# Mutating a nanobody against a HIT domain-containing protein

The target, a HIT domain-containing protein: MENCIFCKIIKGELPSAKIYEDEETLAFLDIQPVQLGHALVIPKKHSDNFSQSLSEVINPLLHVCQKVGEAVKKGVAADGYNVSMNNGEAAGQIVHHLHFHVIPRYFNDGLKPWPHKKYKEGEIASVAAKITREL

The starting nanobody, numbered sequentially like the target: QVQLQESGGGLVQAGGSLRLSCAASGSVTSNSVMGWYRQAPGKQREFVAISSVAYTLYAGSVKGRFTISRDNAKNTVYLQMNSLEPEDTAVYYCNVFNYTSIYWGQGTQVTVSA

The predicted pose of the binder on its target:
């Protein structure tokens, strides 16, 4: 897409710190990293978000996330990594080109977990039923 | 809107140096990527150097000879070009981009004579 920053990176119109590339997928370092080595894994075929992506786009992408995650862990001597994806603006998606984050993690790195909630009596079964109905 | 004004181009003999400047006006944030590209006659525009808060990248053809720097207080990016060669002759363009926006300058001519 002409207005997509990630499409321009794929075409070579904008530079990036590339770490992996094949016919379907590109991975490069994030310009605003949470940790040094924070990478993005994106499909070369433009897809706005996870909800609208075809399985042929998603399947190769997830395999590359595994390869990149292991390479990032070793390369920056991390203790682990997150693989995450923000689907939609409420989840924090700013660039409307499907991308997965690979974020290296270290014991005691100071990144805070999400706060937790509890279900009321009977609520978990009701919520599960509501979700199952939409499948 | 961001407006970009390049300066510092000109004619120089091979082996010489030039320093390009690009002043940005408008809403440039510190997390924007600022950089330099060039286009030689009959060729496609190519990447030269970029600077972000996180890292700096250089094209292989200029690494070791060119240095990008930026002054965030002035919203200005510089390209110090040393050991210039005739192959560096091109129009040099300033660029600023972030996740949502891309801006280009009008370019400044650099000519390196043998």
């Amino acid at each position: 897409m002409e207005n997509c920053i990630f499409c321009k990176i794929i075409k070579g119109e904008l530079p990036s710190a590339k770490i992996y590339e094949d016919e379907e997928t590109l991975a490069f370092l994030d310009i605003q990293p949470v940790q040094l080595g924070h990478a993005l894994v994106i499909p070369k075929k433009h897809s706005d978000n996870f909800s609208q992506s075809l399985s042929e786009v998603i399947n190769p992408l997830l395999h590359v996330c595994q390869k990149v995650g292991e390479a990032v862990k070793k390369g920056v001597a991390a203790d682990g990594y997150n693989v995450s994806m923000n689907n939609g603006e409420a989840a924090g998606q700013i660039v409307h080109h499907l991308h997965f984050h690979v974020i290296p993690r270290y014991f005691n790195d100071g990144l805070k977990p999400w706060p937790h909630k509890k279900y009321k009596e009977g609520e978990i079964a009701s919520v599960a039923a509501k979700i199952t109905r939409e499948l | 809107q961001v407006q970009l004004q390049e300066s510092g181009g000109g004619l120089v003999q091979a082996g010489g140096s030039l320093r390009l400047s690009c002043a940005a006006s408008g809403s440039v944030t510190s997390n924007s990527v600022m950089g330099w590209y060039r286009q030689a006659p009959g060729k496609q525009r190519e990447f030269v150097a970029i600077s972000s808060v996180a890292y700096t990248l250089y094209a292989g053809s200029v690494k070791g000879r060119f240095t990008i720097s930026r002054d965030n207080a002035k919203n200005t990016v510089y390209l110090q070009m040393n050991s210039l060669e005739p192959e560096d002759t091109a129009v040099y363009y300033c660029n600023v981009f972030n996740y949502t926006s891309i801006y280009w300058g009008q370019g400044t001519q650099v000519t390196v004579s043998a």

All structures and binding effects here are predictions rather than measurements, and they may be mistaken.

## Asn in place of Leu57, Leu in place of Phe97

The nanobody's Leu57, in CDR2, rests on the target's Ser16 and Ala17, and Phe97, in CDR3, lies against target Leu14. What happens with asparagine in place of Leu57 and leucine in place of Phe97?

Predicted affinity decreases sharply, so the starting design remains the parent, the best design so far. The variant cannot be placed reliably on the target. Both mutations may weaken nonpolar packing, but their effects cannot be separated.

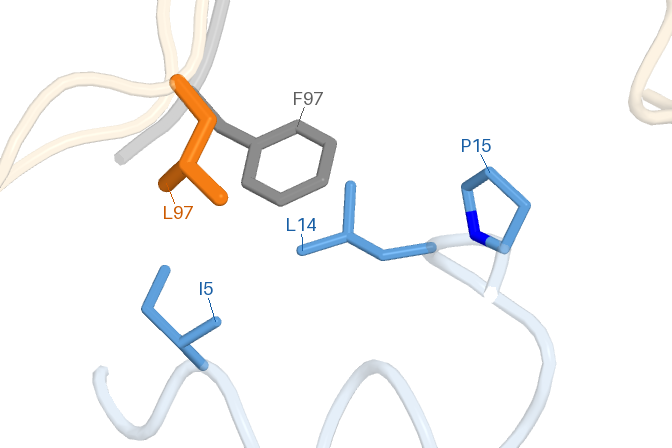
Leucine (orange) in place of Phe97 (gray), overlaid on the parent's pose, with target Ile5, Leu14 and Pro15 in blue. Only one of the repeated predictions is pictured each time, with dashes for its possible hydrogen bonds; the text goes by what most predictions agree on, which may be fewer bonds.

## Ile in place of Tyr55

Tyr55 in CDR2 leans on the target's Ile31. How does isoleucine in place of Tyr55 fare?

It decreases predicted affinity and leaves the binding position uncertain. A branched side chain probably covers Ile31 less well than a flat ring does.

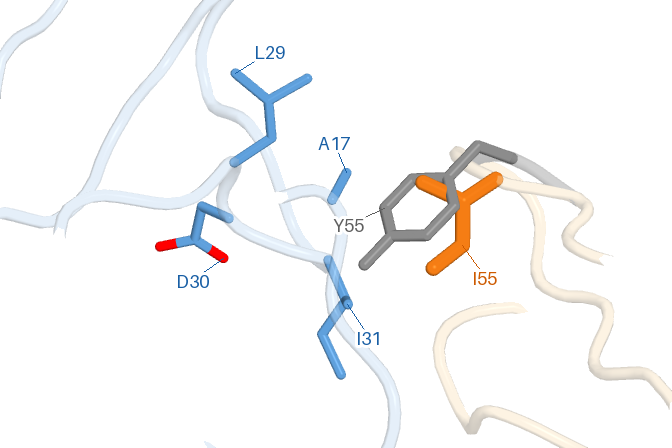
Isoleucine in place of Tyr55, with target Ala17, Leu29, Asp30 and Ile31.

## Ala in place of Ile50, Arg in place of Ser101

The nanobody's Ile50 sits against target Pro15, while Ser101 only grazes target Ile5. What comes of alanine in place of Ile50 together with arginine in place of Ser101?

Predicted affinity decreases, and no dependable complex emerges. Alanine could leave a gap beside the proline, or arginine could bring unwelcome bulk and charge near Ile5.

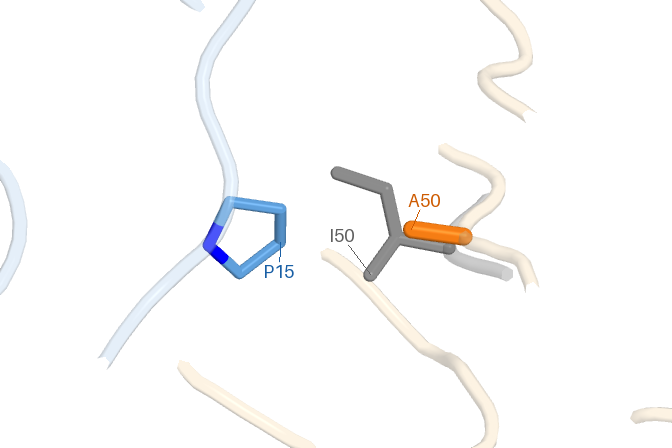
Alanine in place of Ile50, with target Pro15.

## Gln in place of Asn98

Asn98 in CDR3 makes only glancing contact with target Ile5. What does glutamine in place of Asn98 do?

The decrease in predicted affinity is large, and the pose becomes unreliable. So slight a contact does not explain this. Perhaps the short asparagine helps shape the loop that presents its neighbours, Phe97 and Tyr99.

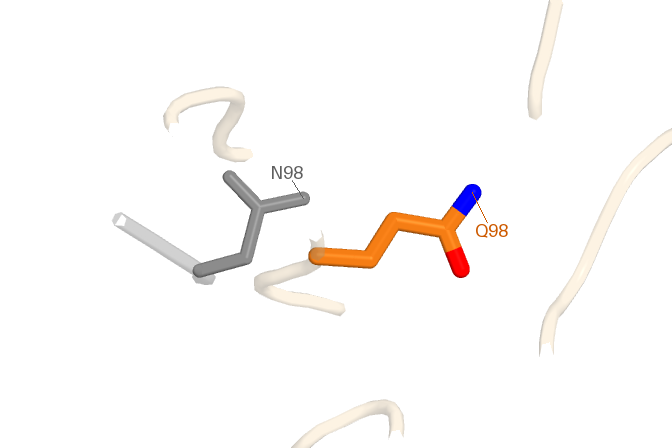
Glutamine in place of Asn98, with no target residue near enough to show.

## His in place of Asn31

In CDR1, Asn31 touches the target's Gln32. What is the effect of histidine in place of Asn31?

Predicted affinity is essentially unchanged, and the parent stays. His31 keeps the contact and adds a hydrogen bond to Gln32, while the nanobody's Ile102 loses touch with target Leu14. The new bond may do little more than replace bonds to water.

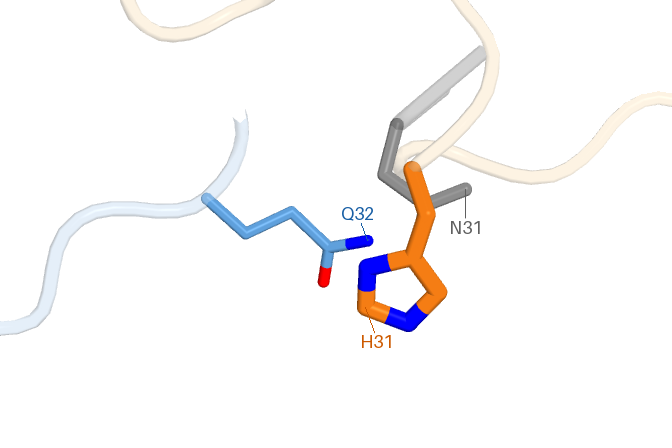
Histidine in place of Asn31, with target Gln32.

## Lys in place of Asn98, Val in place of Ile102

Asn98 just brushes target Ile5, whereas Ile102, also in CDR3, nestles against target Ile5, Lys8 and Leu14. What follows from lysine in place of Asn98 and valine in place of Ile102?

This variant suffers a steep decrease in predicted affinity and has no trustworthy pose. Lengthening residue 98 was already costly with glutamine, and valine may also be too short for the patch that isoleucine reaches.

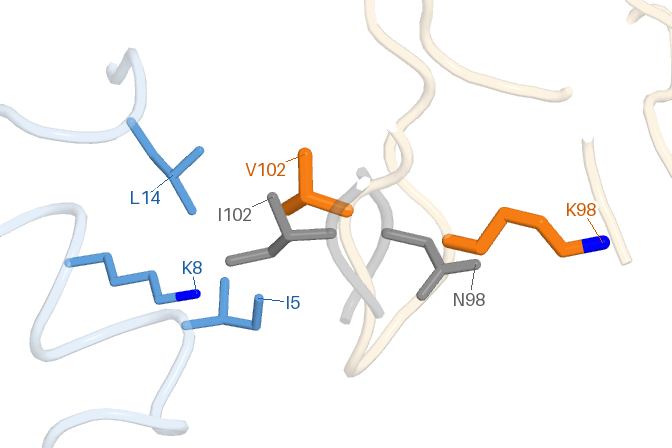
Lysine in place of Asn98 and valine in place of Ile102, with target Ile5, Lys8 and Leu14.

## Thr in place of Ile102

What about threonine in place of Ile102 alone, at the same contact with target Ile5, Lys8 and Leu14?

Predicted affinity decreases greatly, with no clear binding position. Threonine is shorter and more polar, probably a poor match for this largely greasy surface.

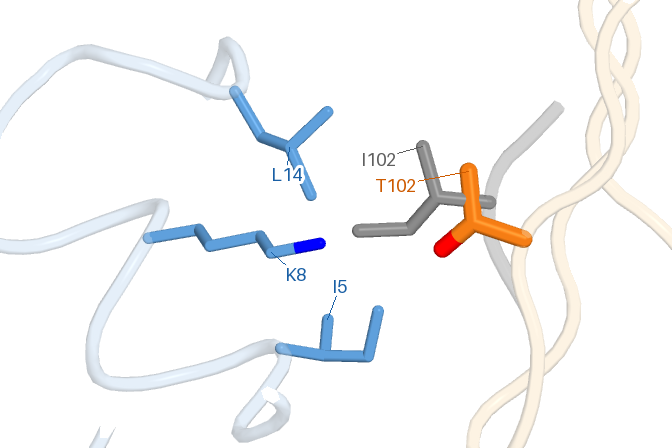
Threonine in place of Ile102, with target Ile5, Lys8 and Leu14.

## Ile in place of Phe97

Phe97 lays its ring against target Leu14. How does the nanobody respond to isoleucine in place of Phe97?

Its predicted affinity decreases, and its placement is uncertain. Isoleucine is also hydrophobic, so the ring's size and shape seem to matter, which would fit the earlier variant carrying leucine here.

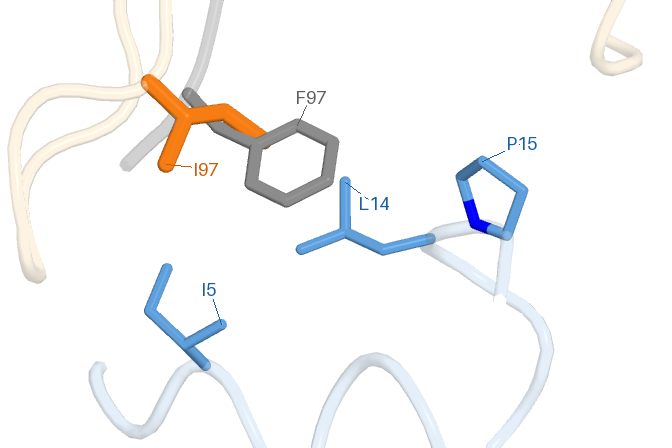
Isoleucine in place of Phe97, with target Ile5, Leu14 and Pro15.

## Met in place of Leu57, Tyr in place of Phe97

Leu57 meets target Ser16 and Ala17, and Phe97 meets target Leu14. What results from methionine in place of Leu57 and tyrosine in place of Phe97?

Predicted affinity increases, and this variant becomes the parent. Met57 keeps leucine's contacts, and Tyr97 reaches Ile5 as well as Leu14. The nanobody's Tyr99 gains a hydrogen bond to target Gln32 and contact with Ile94, while Ile102 loses Leu14. A longer aromatic side chain and a flexible nonpolar one may fit more snugly, though neither can be credited alone.

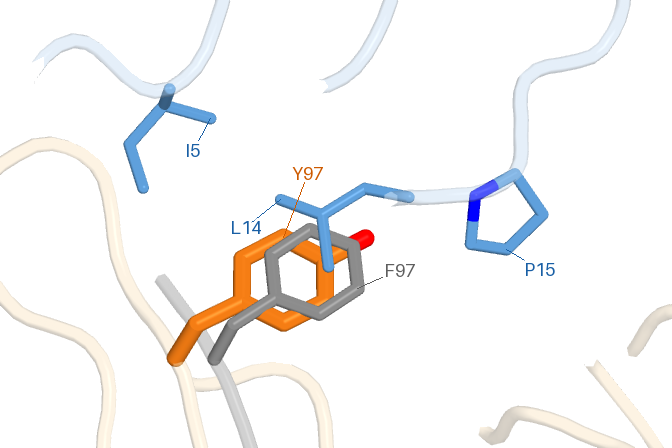
Tyrosine in place of Phe97, with target Ile5, Leu14 and Pro15.

## Asp in place of Val33

Val33 in CDR1 presses on the target's Ile31. Where does aspartate in place of Val33 lead?

It brings a large decrease in predicted affinity and no convincing pose. Burying a carboxylate against isoleucine would strip away its water without offering a polar partner, which is the likely cost.

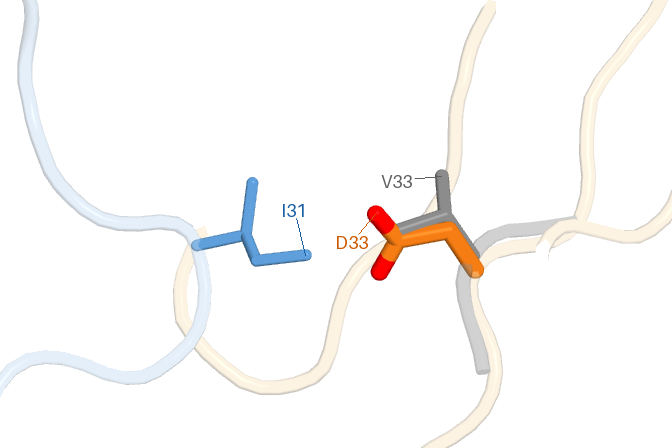
Aspartate in place of Val33, overlaid on the parent's pose, with target Ile31.

## Phe in place of Tyr55

Tyr55 also lies against target Ile31. What changes with phenylalanine in place of Tyr55?

Predicted affinity increases, and the mutation joins Met57 and Tyr97 in the new parent. Phe55 still touches Ile31. Elsewhere, Ala54 loses target Pro33, Met57 loses target Ala17, and Tyr99 gives up its hydrogen bond to target Gln32, so the contacts do not explain the gain. Given the isoleucine result, the site seems to favor a ring, perhaps better without a hydroxyl to bury.

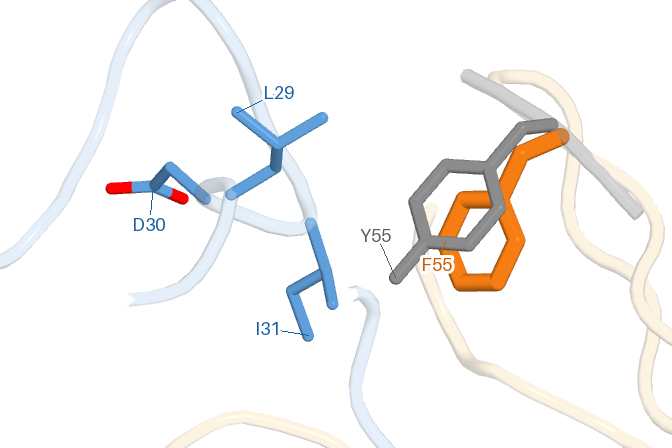
Phenylalanine in place of Tyr55, with target Leu29, Asp30 and Ile31.

## His in place of Asn31, Phe in place of Tyr99

The nanobody's Asn31 touches target Gln32, and Tyr99 hydrogen-bonds to target Asp30 while resting on Ile31, Gln32 and Val95. How do histidine in place of Asn31 and phenylalanine in place of Tyr99 fare together?

There is a sharp decrease in predicted affinity. His31 still touches Gln32, Ala54 regains target Pro33, and Phe99 contacts Ile31, Gln32, Ile94 and Val95, but the bond to Asp30 is gone. Because His31 was neutral in an earlier parent, the missing tyrosine hydroxyl is the likelier cause.

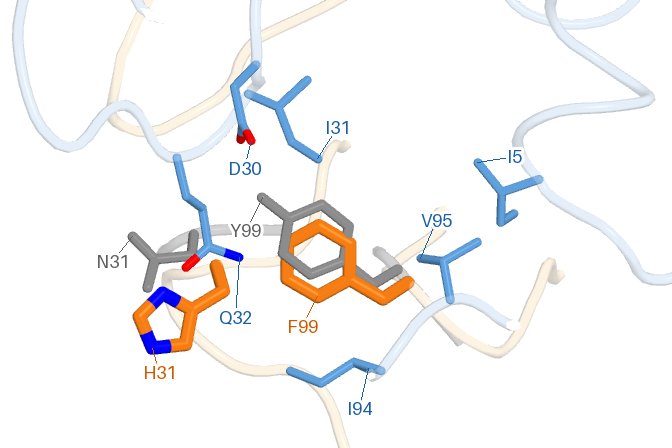
Histidine in place of Asn31 and phenylalanine in place of Tyr99, with target Ile5, Asp30, Ile31, Gln32, Ile94 and Val95.

## Phe in place of Met57, His in place of Tyr99

Met57 now touches target Ser16, and Tyr99 bonds to target Asp30 amid Ile31, Gln32 and Val95. What happens with phenylalanine in place of Met57 and histidine in place of Tyr99?

Predicted affinity decreases heavily, and the variant finds no reliable placement. Histidine can form hydrogen bonds but may be too short to reach Asp30. A rigid ring at 57 could also crowd the interface.

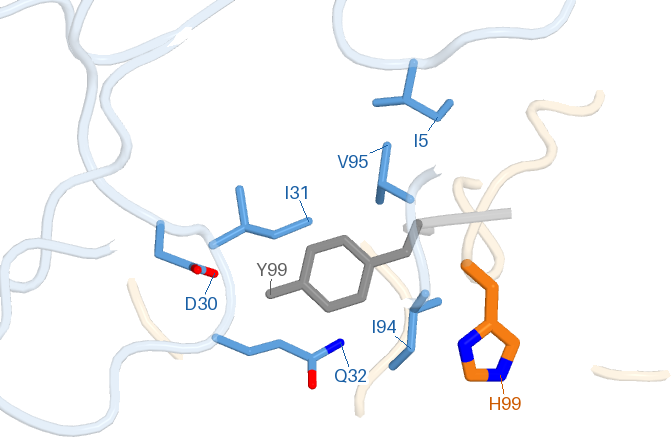
Histidine in place of Tyr99, overlaid on the parent's pose, with target Ile5, Asp30, Ile31, Gln32, Ile94 and Val95.

## Ala in place of Val53

Val53 in CDR2 has no consistent contact with the target. What does alanine in place of Val53 do?

Predicted affinity holds about steady, and the parent is retained. Ala53 also stays clear of the target, while Ile102 trades target Ile5 for Leu14. Valine's extra bulk appears dispensable.

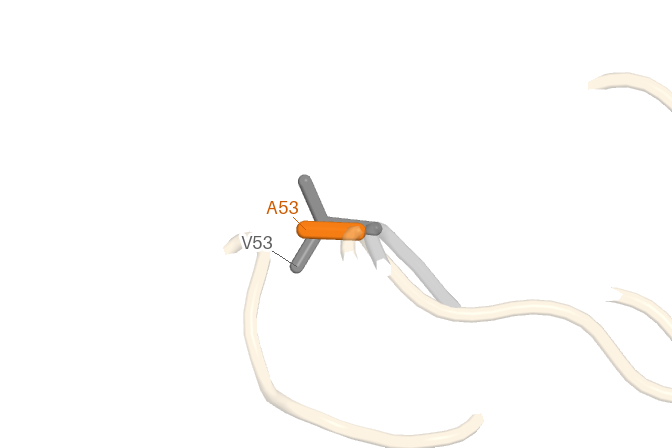
Alanine in place of Val53, with no target residue near enough to show.

## Ile in place of Tyr99

Tyr99 combines its bond to target Asp30 with packing against Ile31, Gln32 and Val95. What comes of isoleucine in place of Tyr99?

A large decrease in predicted affinity follows, and the pose is uncertain. Isoleucine has neither ring nor hydroxyl. Together, the replacements here suggest that the site needs tyrosine's long reach to Asp30.

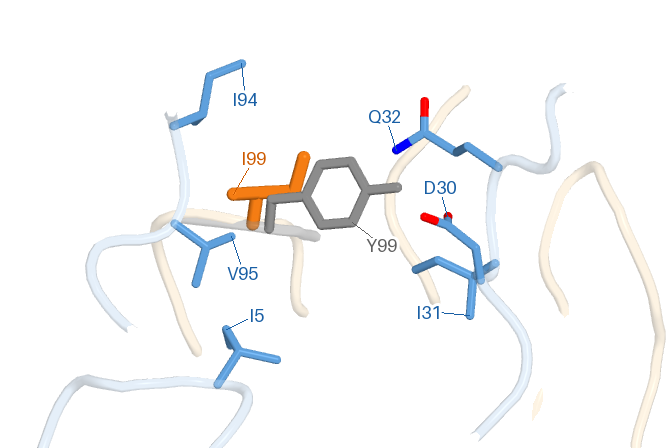
Isoleucine in place of Tyr99, with target Ile5, Asp30, Ile31, Gln32, Ile94 and Val95.

## Gly in place of Val53

Val53 makes no lasting target contact. What is the effect of glycine in place of Val53?

Predicted affinity decreases steeply. Gly53 has no steady contact either, and the nanobody's Asn31 even gains a backbone hydrogen bond to target Gln32, so the contacts offer no explanation. Since alanine is tolerated, glycine may make CDR2 too flexible to hold Phe55 in position.

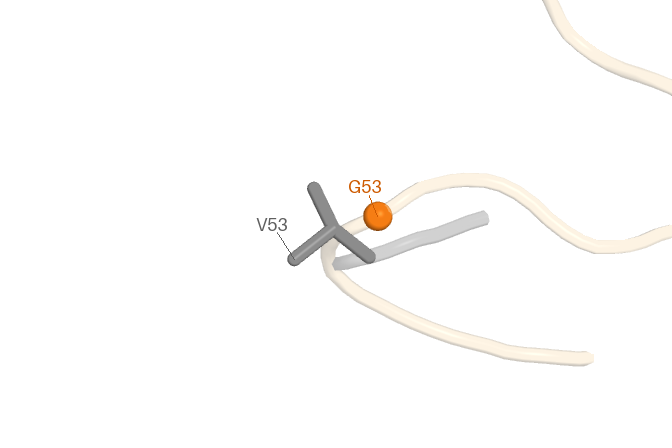
Glycine in place of Val53, with no target residue near enough to show.

## Asp in place of Ser32

The nanobody's Ser32, in CDR1, has no persistent contact with the target. How does aspartate in place of Ser32 fare?

Predicted affinity increases, making this variant the parent. Asp32 forms no steady contact either, so the cause is unclear. It might stabilize CDR1 or act through longer-range electrostatics.

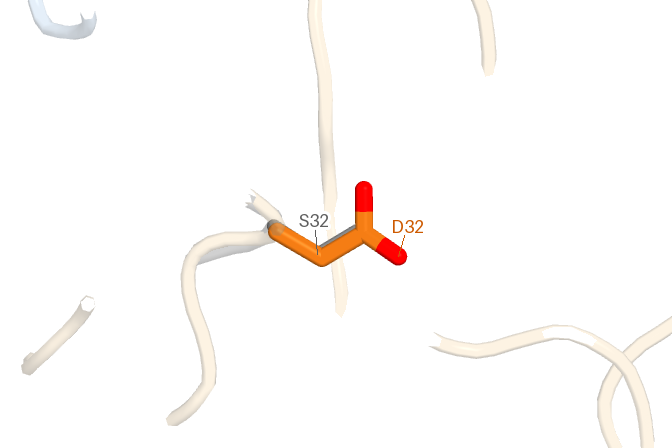
Aspartate in place of Ser32, with no target residue near enough to show.

## The resulting nanobody

The best design carries Asp32, Phe55, Met57 and Tyr97. Its predicted affinity is far higher than that of the starting design, although its modelled interface is only moderately certain.

Its sequence: QVQLQESGGGLVQAGGSLRLSCAASGSVTSNDVMGWYRQAPGKQREFVAISSVAFTMYAGSVKGRFTISRDNAKNTVYLQMNSLEPEDTAVYYCNVYNYTSIYWGQGTQVTVSA

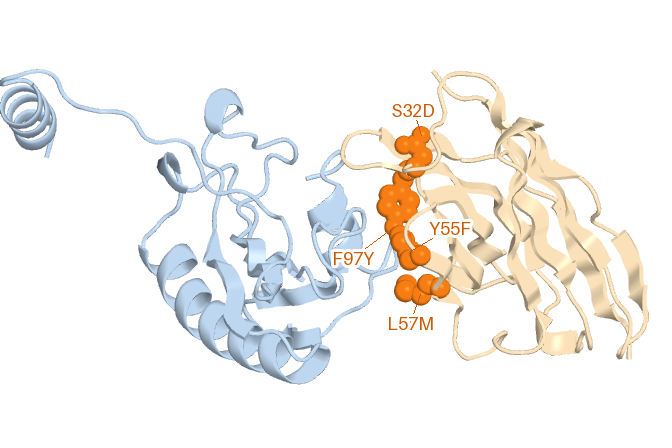
The final complex, with the target pale blue, the nanobody pale orange and the mutated side chains as orange spheres.

## What does this target want from a binder?

The predictions favor nonpolar packing around a well-placed hydrogen bond. Nanobody position 99 calls for tyrosine, which bonds to target Asp30 and lies among Ile31, Gln32, Ile94 and Val95. Aromatic rings are preferred at 55, where phenylalanine meets target Ile31, and at 97, where tyrosine meets target Leu14.

Nonpolar side chains supply most of the remainder: Val33 against target Ile31, Ile102 against Ile5 and Lys8, and Met57 against Ser16. Ile50 and the framework's Tyr37 and Phe47 surround target Pro15, though none was varied alone. At the nanobody's position 31, asparagine and histidine appear equally acceptable beside target Gln32.

The predictions disfavor aliphatic replacements for the rings, a negative charge at 33, and a smaller, polar residue at 102. Positions with little or no target contact matter too: the modelled results favor aspartate at 32, keeping asparagine at 98, and avoiding glycine at 53.